# Nanobody variants against a Fusobacterium 5-formyltetrahydrofolate cyclo-ligase

A loop phenylalanine stood out at this site on 5-formyltetrahydrofolate cyclo-ligase from Fusobacterium: the starting nanobody met it with CDR2, CDR3 and its framework. All structures and outcomes below were computed, and none was confirmed by experiment.

Target sequence: MDKNELRSMMKKMRDCLEENIWLEESMELCNKILGLEEYKKARKILSFMNFGSEIKIEILNKEILKAGKELYLPRIEKNGELSVIRYGENFSIGKFGIKEPIGKKYFGELDMIITPGLVFDRFGNRIGYGKGYYDRLFLNYPDTFKLAPIFNFQLLENIQVEEHDIALDMIITKNEILRIKKY

Starting nanobody: EVQLVESGGGLVQPGGSLRLSCAASGYTFSIDPMYWVRQAPGKGLEWVATISKDGIEKYYVDSVKGRFTISRDNAKKSLYLQMNSLRAEDTAVYYCARAGDDWGGIIDSPDDFEYRGQGTLVTVSS

Each mutant was compared with its parent, the best design up to that point. Residues are numbered sequentially along each chain, not by an antibody scheme.

## I31H

Ile31 in the binder's CDR1 rested against target Glu19, Trp22 and Ser53. With histidine there, the modelled interface deteriorated, and the edit was dropped. The mutant could not be placed reliably, but a polar ring may suit the surface beside Trp22 less well than an aliphatic side chain.

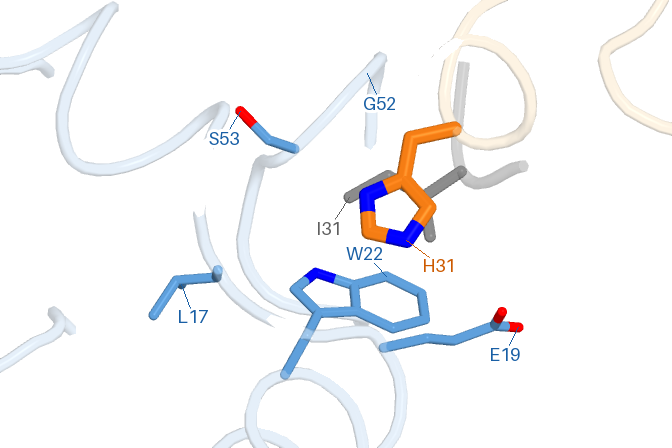
I31H near target Glu19, Trp22 and Ser53, with the old side chain gray, the new one orange and target residues blue. Each close-up shows one of several predicted models, with close polar atoms joined by dashes; the text follows the consensus of the predictions, so the two can differ.

## Y27K

Binder Tyr27, also in CDR1, lay against target Asp15. Lysine was predicted to impair binding severely, so tyrosine stayed. Although a positive charge might seem a natural partner for aspartate, no dependable binding geometry emerged to explain the loss.

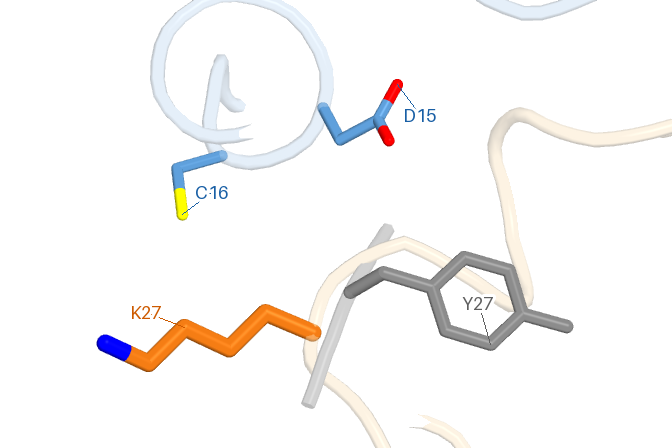
Y27K beside target Asp15 and Cys16.

## Y27V/G104A

This mutant replaced the ring on target Asp15 with valine and added a methyl group at CDR3 Gly104, which grazed target Met49 and Glu54. It was predicted to bind more weakly and was set aside. Its placement was uncertain, and neither edit could be blamed alone.

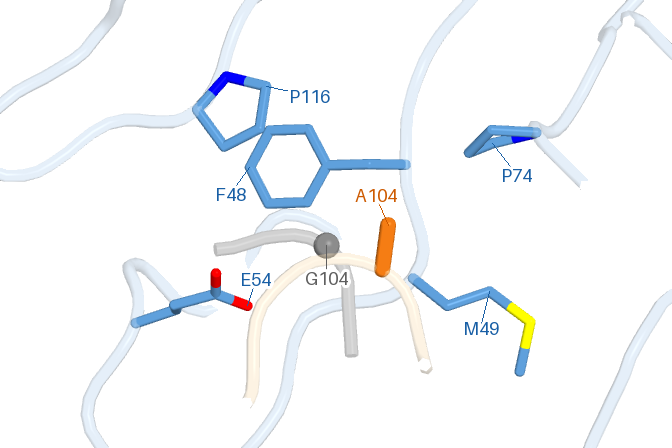
G104A among target Phe48, Met49, Glu54, Pro74 and Pro116.

## P110L

Pro110 in CDR3 sat on the target's loop phenylalanine, Phe96. Leucine improved the modelled interface and was carried forward. It kept that contact, and its larger, more flexible hydrocarbon side chain probably fitted the ring better. Elsewhere, binder Ile106 reached target Leu82, while binder Thr28 traded a hydrogen bond to the target's Asp15 backbone for contact with Glu19.

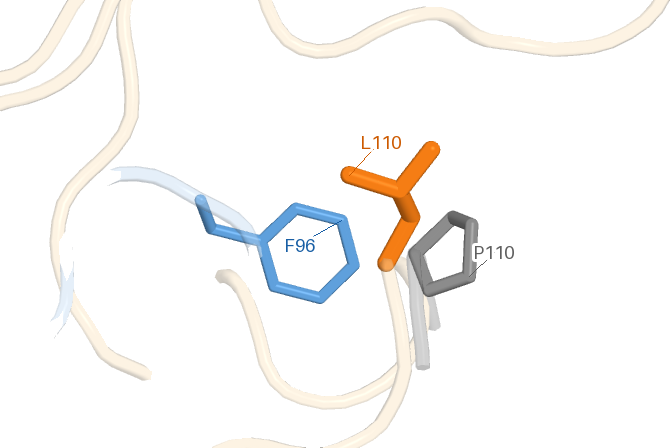
P110L against target Phe96.

## Y27E

In the new parent, glutamate replaced binder Tyr27, the neighbour of target Asp15. The mutant was predicted to bind far more weakly and was discarded. It had no trustworthy pose, so loss of ring packing and repulsion from Asp15 remained only plausible causes.

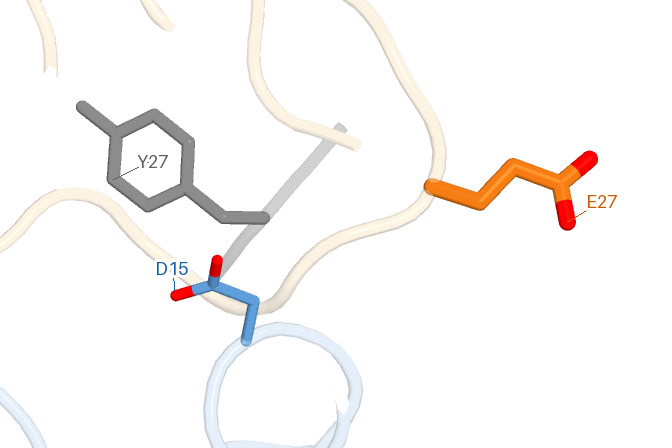
Y27E near target Asp15, with the mutant laid onto the parent's pose.

## A99W

Tryptophan replaced CDR3 Ala99, which touched target Phe51. Predicted binding was essentially unchanged, and alanine was retained. The indole also met Phe51, while binder Lys53 lost its hydrogen bond to target Asn50. The position seemed to accept bulk without a net benefit.

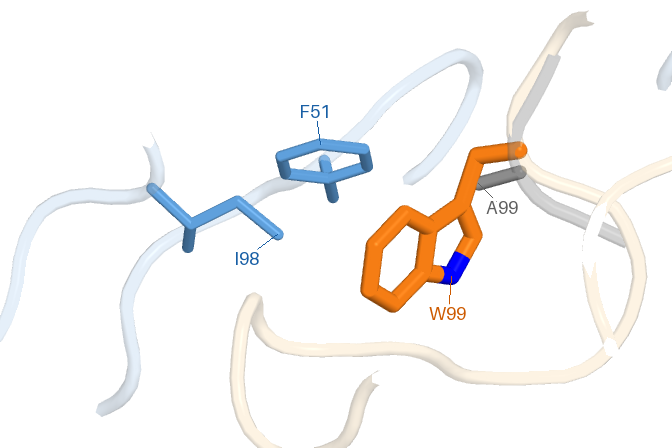
A99W beside target Phe51 and Ile98.

## K53Y

Lys53 in CDR2 hydrogen-bonded to target Asn50 but lay near the like charge of target Lys56. The tyrosine mutant was predicted to bind more tightly and became the parent. Tyr53 leaned on target Trp22 and hydrogen-bonded to Lys56, probably turning a repulsion into an attraction. Among other shifts, binder Thr28 regained its bond to the target's Asp15 backbone, and binder Thr50 lost its bond to the Phe96 backbone.

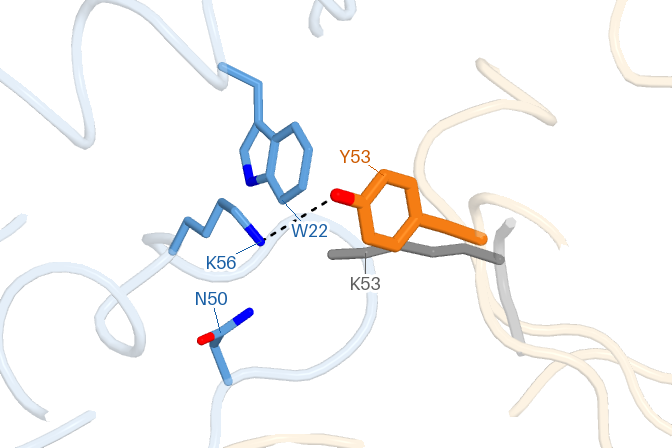
K53Y with target Trp22, Asn50 and Lys56.

## T28Y/I107F

Thr28 in CDR1 hydrogen-bonded through its side chain to the backbone of target Asp15 and Leu17, and Ile107 in CDR3 contacted target Ile98. With both made aromatic, the modelled interface deteriorated sharply, and the parent stood. Tyr28 kept a backbone-to-backbone bond with Asp15 and lay against target Leu17 and Glu18, while Phe107 met target Phe51 and Ile98. Losing threonine's side-chain bonds may have mattered, though the edits were not separated.

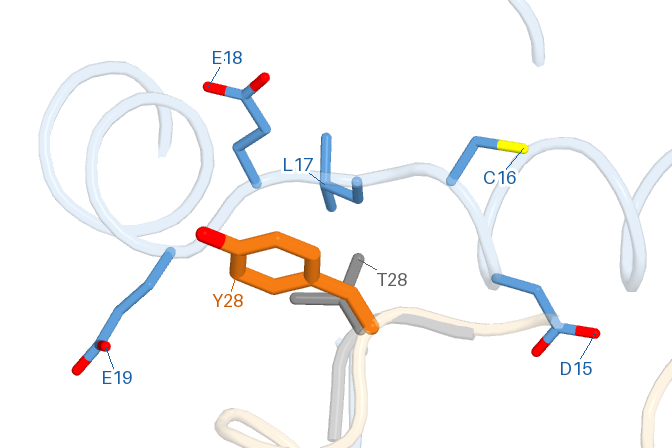
T28Y along target Asp15 to Glu19.

## D101G

Asp101 in CDR3 rested on target Tyr129 in this parent. Removing its side chain left the modelled interface about as good as before, and the edit was not kept. Gly101 only brushed target Lys11, which suggested that the aspartate added little overall.

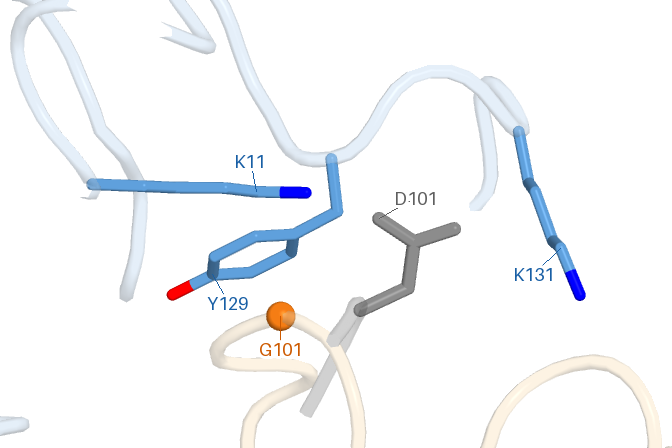
D101G near target Lys11, Tyr129 and Lys131.

## R98S

Arg98 in CDR3 formed a salt bridge with target Asp15. Serine was predicted to impair binding greatly and was rejected. It made no stable target contact, and binder Tyr27 also came off Asp15. New contacts from binder Thr28 to target Cys16 and Leu17 apparently could not replace the charge pair and ring packing.

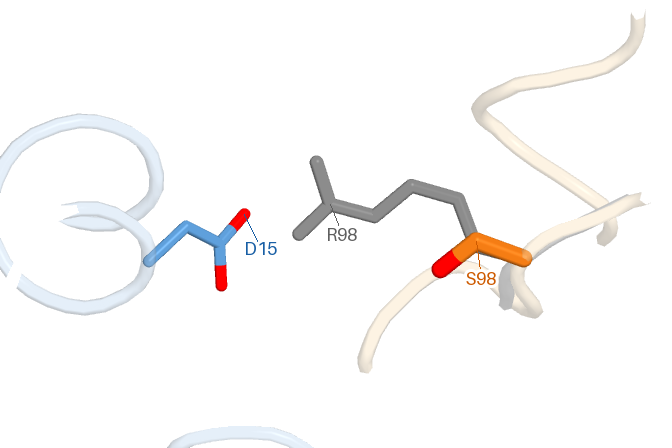
R98S opposite target Asp15.

## Y35W/W103I

Tyr35 in CDR1 touched target Phe51 and Ile98, while Trp103 in CDR3 lay among target Pro116, Tyr129 and Tyr134. Together the edits were predicted to improve binding, and both were kept. Trp35 preserved the old packing and added a hydrogen bond to the target's Phe96 backbone. Ile103 fitted against target Pro116, Gly128 and Tyr129, and binder Ile31 reached target Gly52. The new bond, a better fit of the smaller isoleucine, or both could have been responsible.

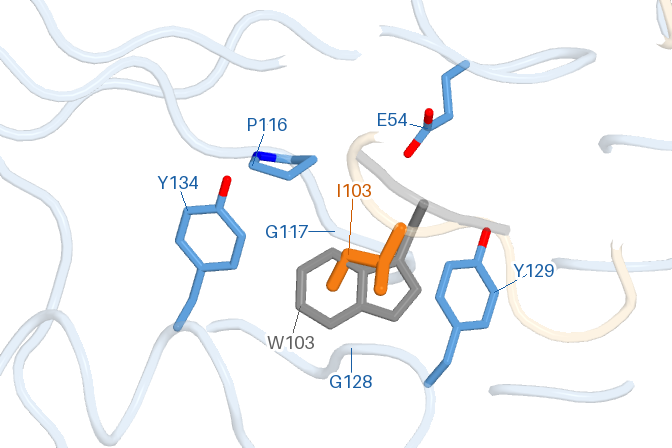
W103I among target Pro116, Gly128, Tyr129 and Tyr134.

## T50L/Y59W

In CDR2, Thr50 lightly touched target Phe96 and Gly97, and Tyr59 lay on target Ile93. Enlarging both gave a mutant predicted to bind more weakly, so neither edit was retained. Leu50 only skimmed Gly97, Trp59 added contact with target Lys99, and binder Asp101 left target Tyr129. These changes did not clearly explain the decline.

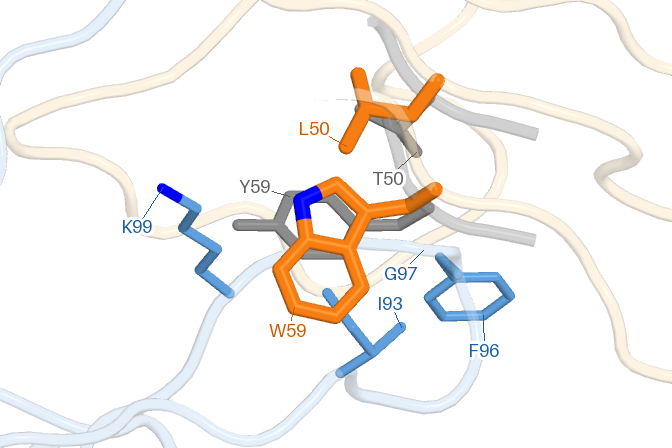
T50L/Y59W beside target Ile93, Phe96, Gly97 and Lys99.

## G105V

Gly105 in CDR3 shared a backbone hydrogen bond with target Met49. The modelled interface deteriorated with valine, and glycine stayed. Val105 met target Tyr133 but lost the Met49 bond. Its neighbours also changed partners, with binder Ile103 leaving target Pro116 and binder Ile106 leaving target Leu82 and Tyr133. A branched side chain probably forced the loop to sit differently.

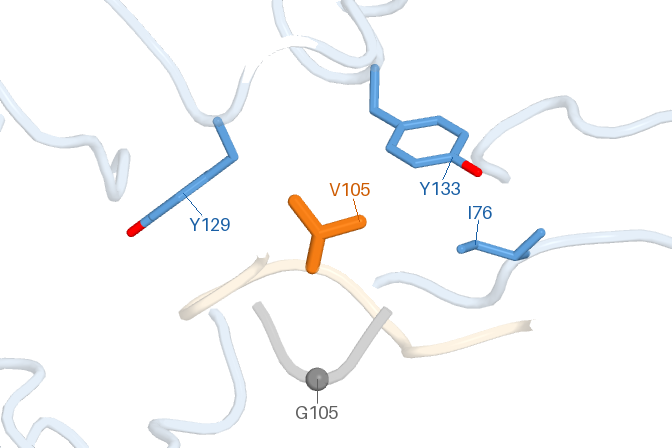
G105V near target Ile76, Tyr129 and Tyr133, with the parent laid onto the mutant's pose.

## I106L

Ile106 in CDR3 nestled against target Ile76, Leu82 and Tyr133. Leucine made no appreciable difference to predicted binding and was not adopted. It contacted target Pro74, Ile76 and Leu82, so this hydrophobic patch appeared to accept either isomer.

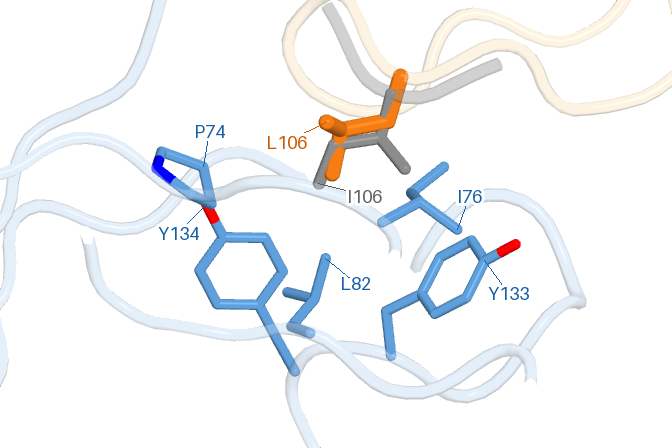
I106L among target Pro74, Ile76, Leu82 and Tyr133.

## D102V

Asp102 in CDR3 made only glancing contact with target Phe51, Glu54 and Tyr129. With valine the modelled interface improved, and this mutant became the parent. Val102 itself still hardly touched the target. However, the backbone of binder Gly105 gained a hydrogen bond to Glu54, and binder Ile103 reached target Gly117. Binder Asp108 exchanged polar links to target Lys131 and Tyr133 for packing on Ile76. Removing a negative charge near Glu54 may have let the loop settle more favorably.

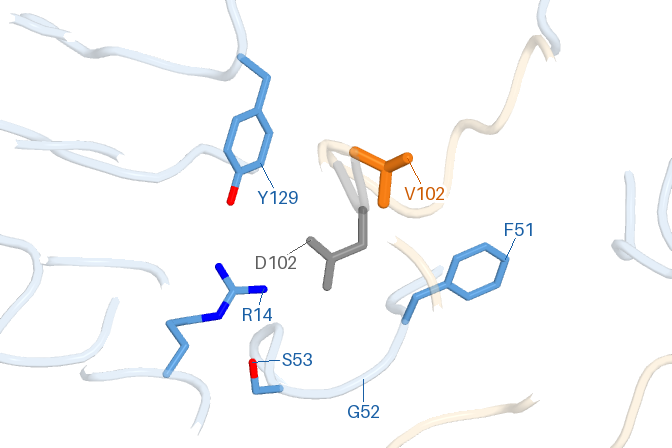
D102V near target Arg14, Phe51, Gly52, Ser53 and Tyr129.

## Y27K in the Val102 parent

Binder Tyr27 still lay against target Asp15 when lysine was tried in this background. The mutant was predicted to bind much more weakly and was dropped. Lys27 made a backbone-to-backbone bond with Asp15 and touched target Cys16, but formed no salt bridge. Binder Thr28 lost its side-chain bonds to the target backbone, suggesting that the ring had helped hold CDR1 in position.

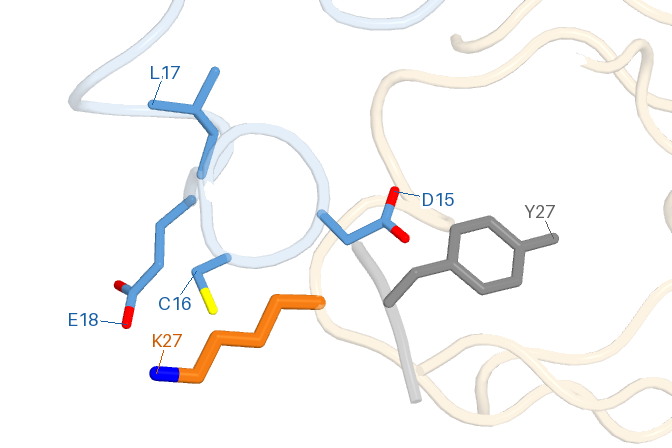
Y27K along target Asp15 to Glu18.

## Y59M

Tyr59 in CDR2 covered target Ile93 and Gly97. The modelled interface held roughly steady with methionine, and the parent was retained. Met59 made the same contacts, so nonpolar packing seemed sufficient here.

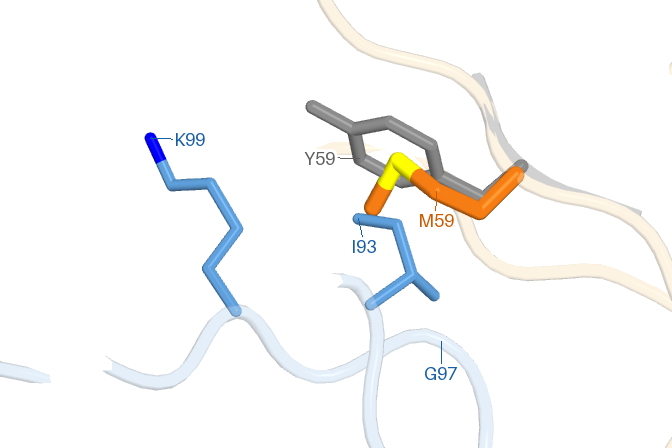
Y59M beside target Ile93, Gly97 and Lys99.

## T28M

Methionine replaced binder Thr28, whose hydroxyl bonded to the backbone of target Asp15 and Leu17. The edit was predicted to impair binding and was not kept. Met28 spread over target Leu17, Glu19, Trp22 and Ser53 without threonine's hydrogen bonds, and binder Tyr53 lost its hold on target Trp22 and Lys56. As with tyrosine at this position, extra packing seemed a poor substitute for a small hydrogen-bonding side chain.

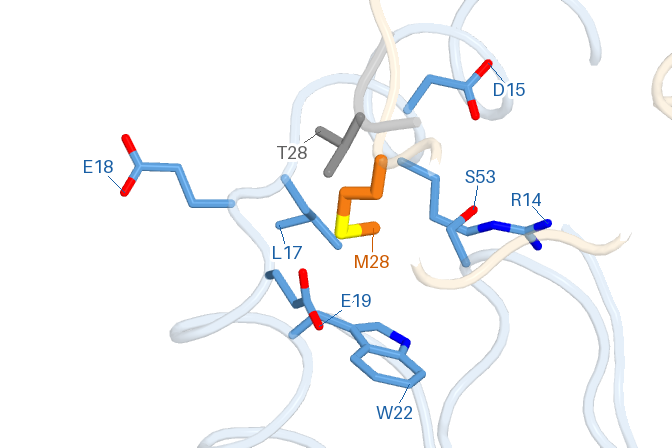
T28M among target Asp15, Leu17, Glu19, Trp22 and Ser53.

## The resulting design

The best design carried Y35W/K53Y/D102V/W103I/P110L. It was predicted to bind far more tightly than the starting nanobody, and its interface was modelled with confidence.

Final sequence: EVQLVESGGGLVQPGGSLRLSCAASGYTFSIDPMWWVRQAPGKGLEWVATISYDGIEKYYVDSVKGRFTISRDNAKKSLYLQMNSLRAEDTAVYYCARAGDVIGGIIDSLDDFEYRGQGTLVTVSS

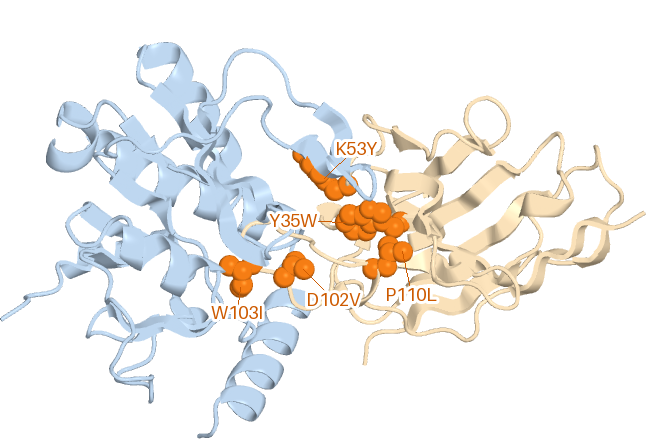
The final complex, with the target pale blue, the binder pale orange and side chains that differ from the start as orange spheres.

## What this target wants from a binder

Around target Asp15, the predictions favored binder Arg98 for its salt bridge, Tyr27 for its ring and Thr28 for its hydrogen bonds to the backbone. Beside target Trp22, they favored aliphatic Ile31 and neutral, aromatic Tyr53, which also bonded to target Lys56.

Target Phe96 was best served by hydrophobic binder residues, with Leu110 joining the unedited Trp47 and Phe113. Binder Trp35 and Ile103 were favored as a pair. In CDR3, the predictions preferred valine to aspartate at 102 and glycine to valine at 105. Binder positions 59, 99, 101 and 106 each tolerated a single substitution without gain.

The predictions argued against a charge of either sign at binder position 27, bulk at 28, histidine at 31 and loss of Arg98. They also disfavored enlarging binder positions 50 and 59 together, and appeared to disfavor like charges near target Lys56 and Glu54.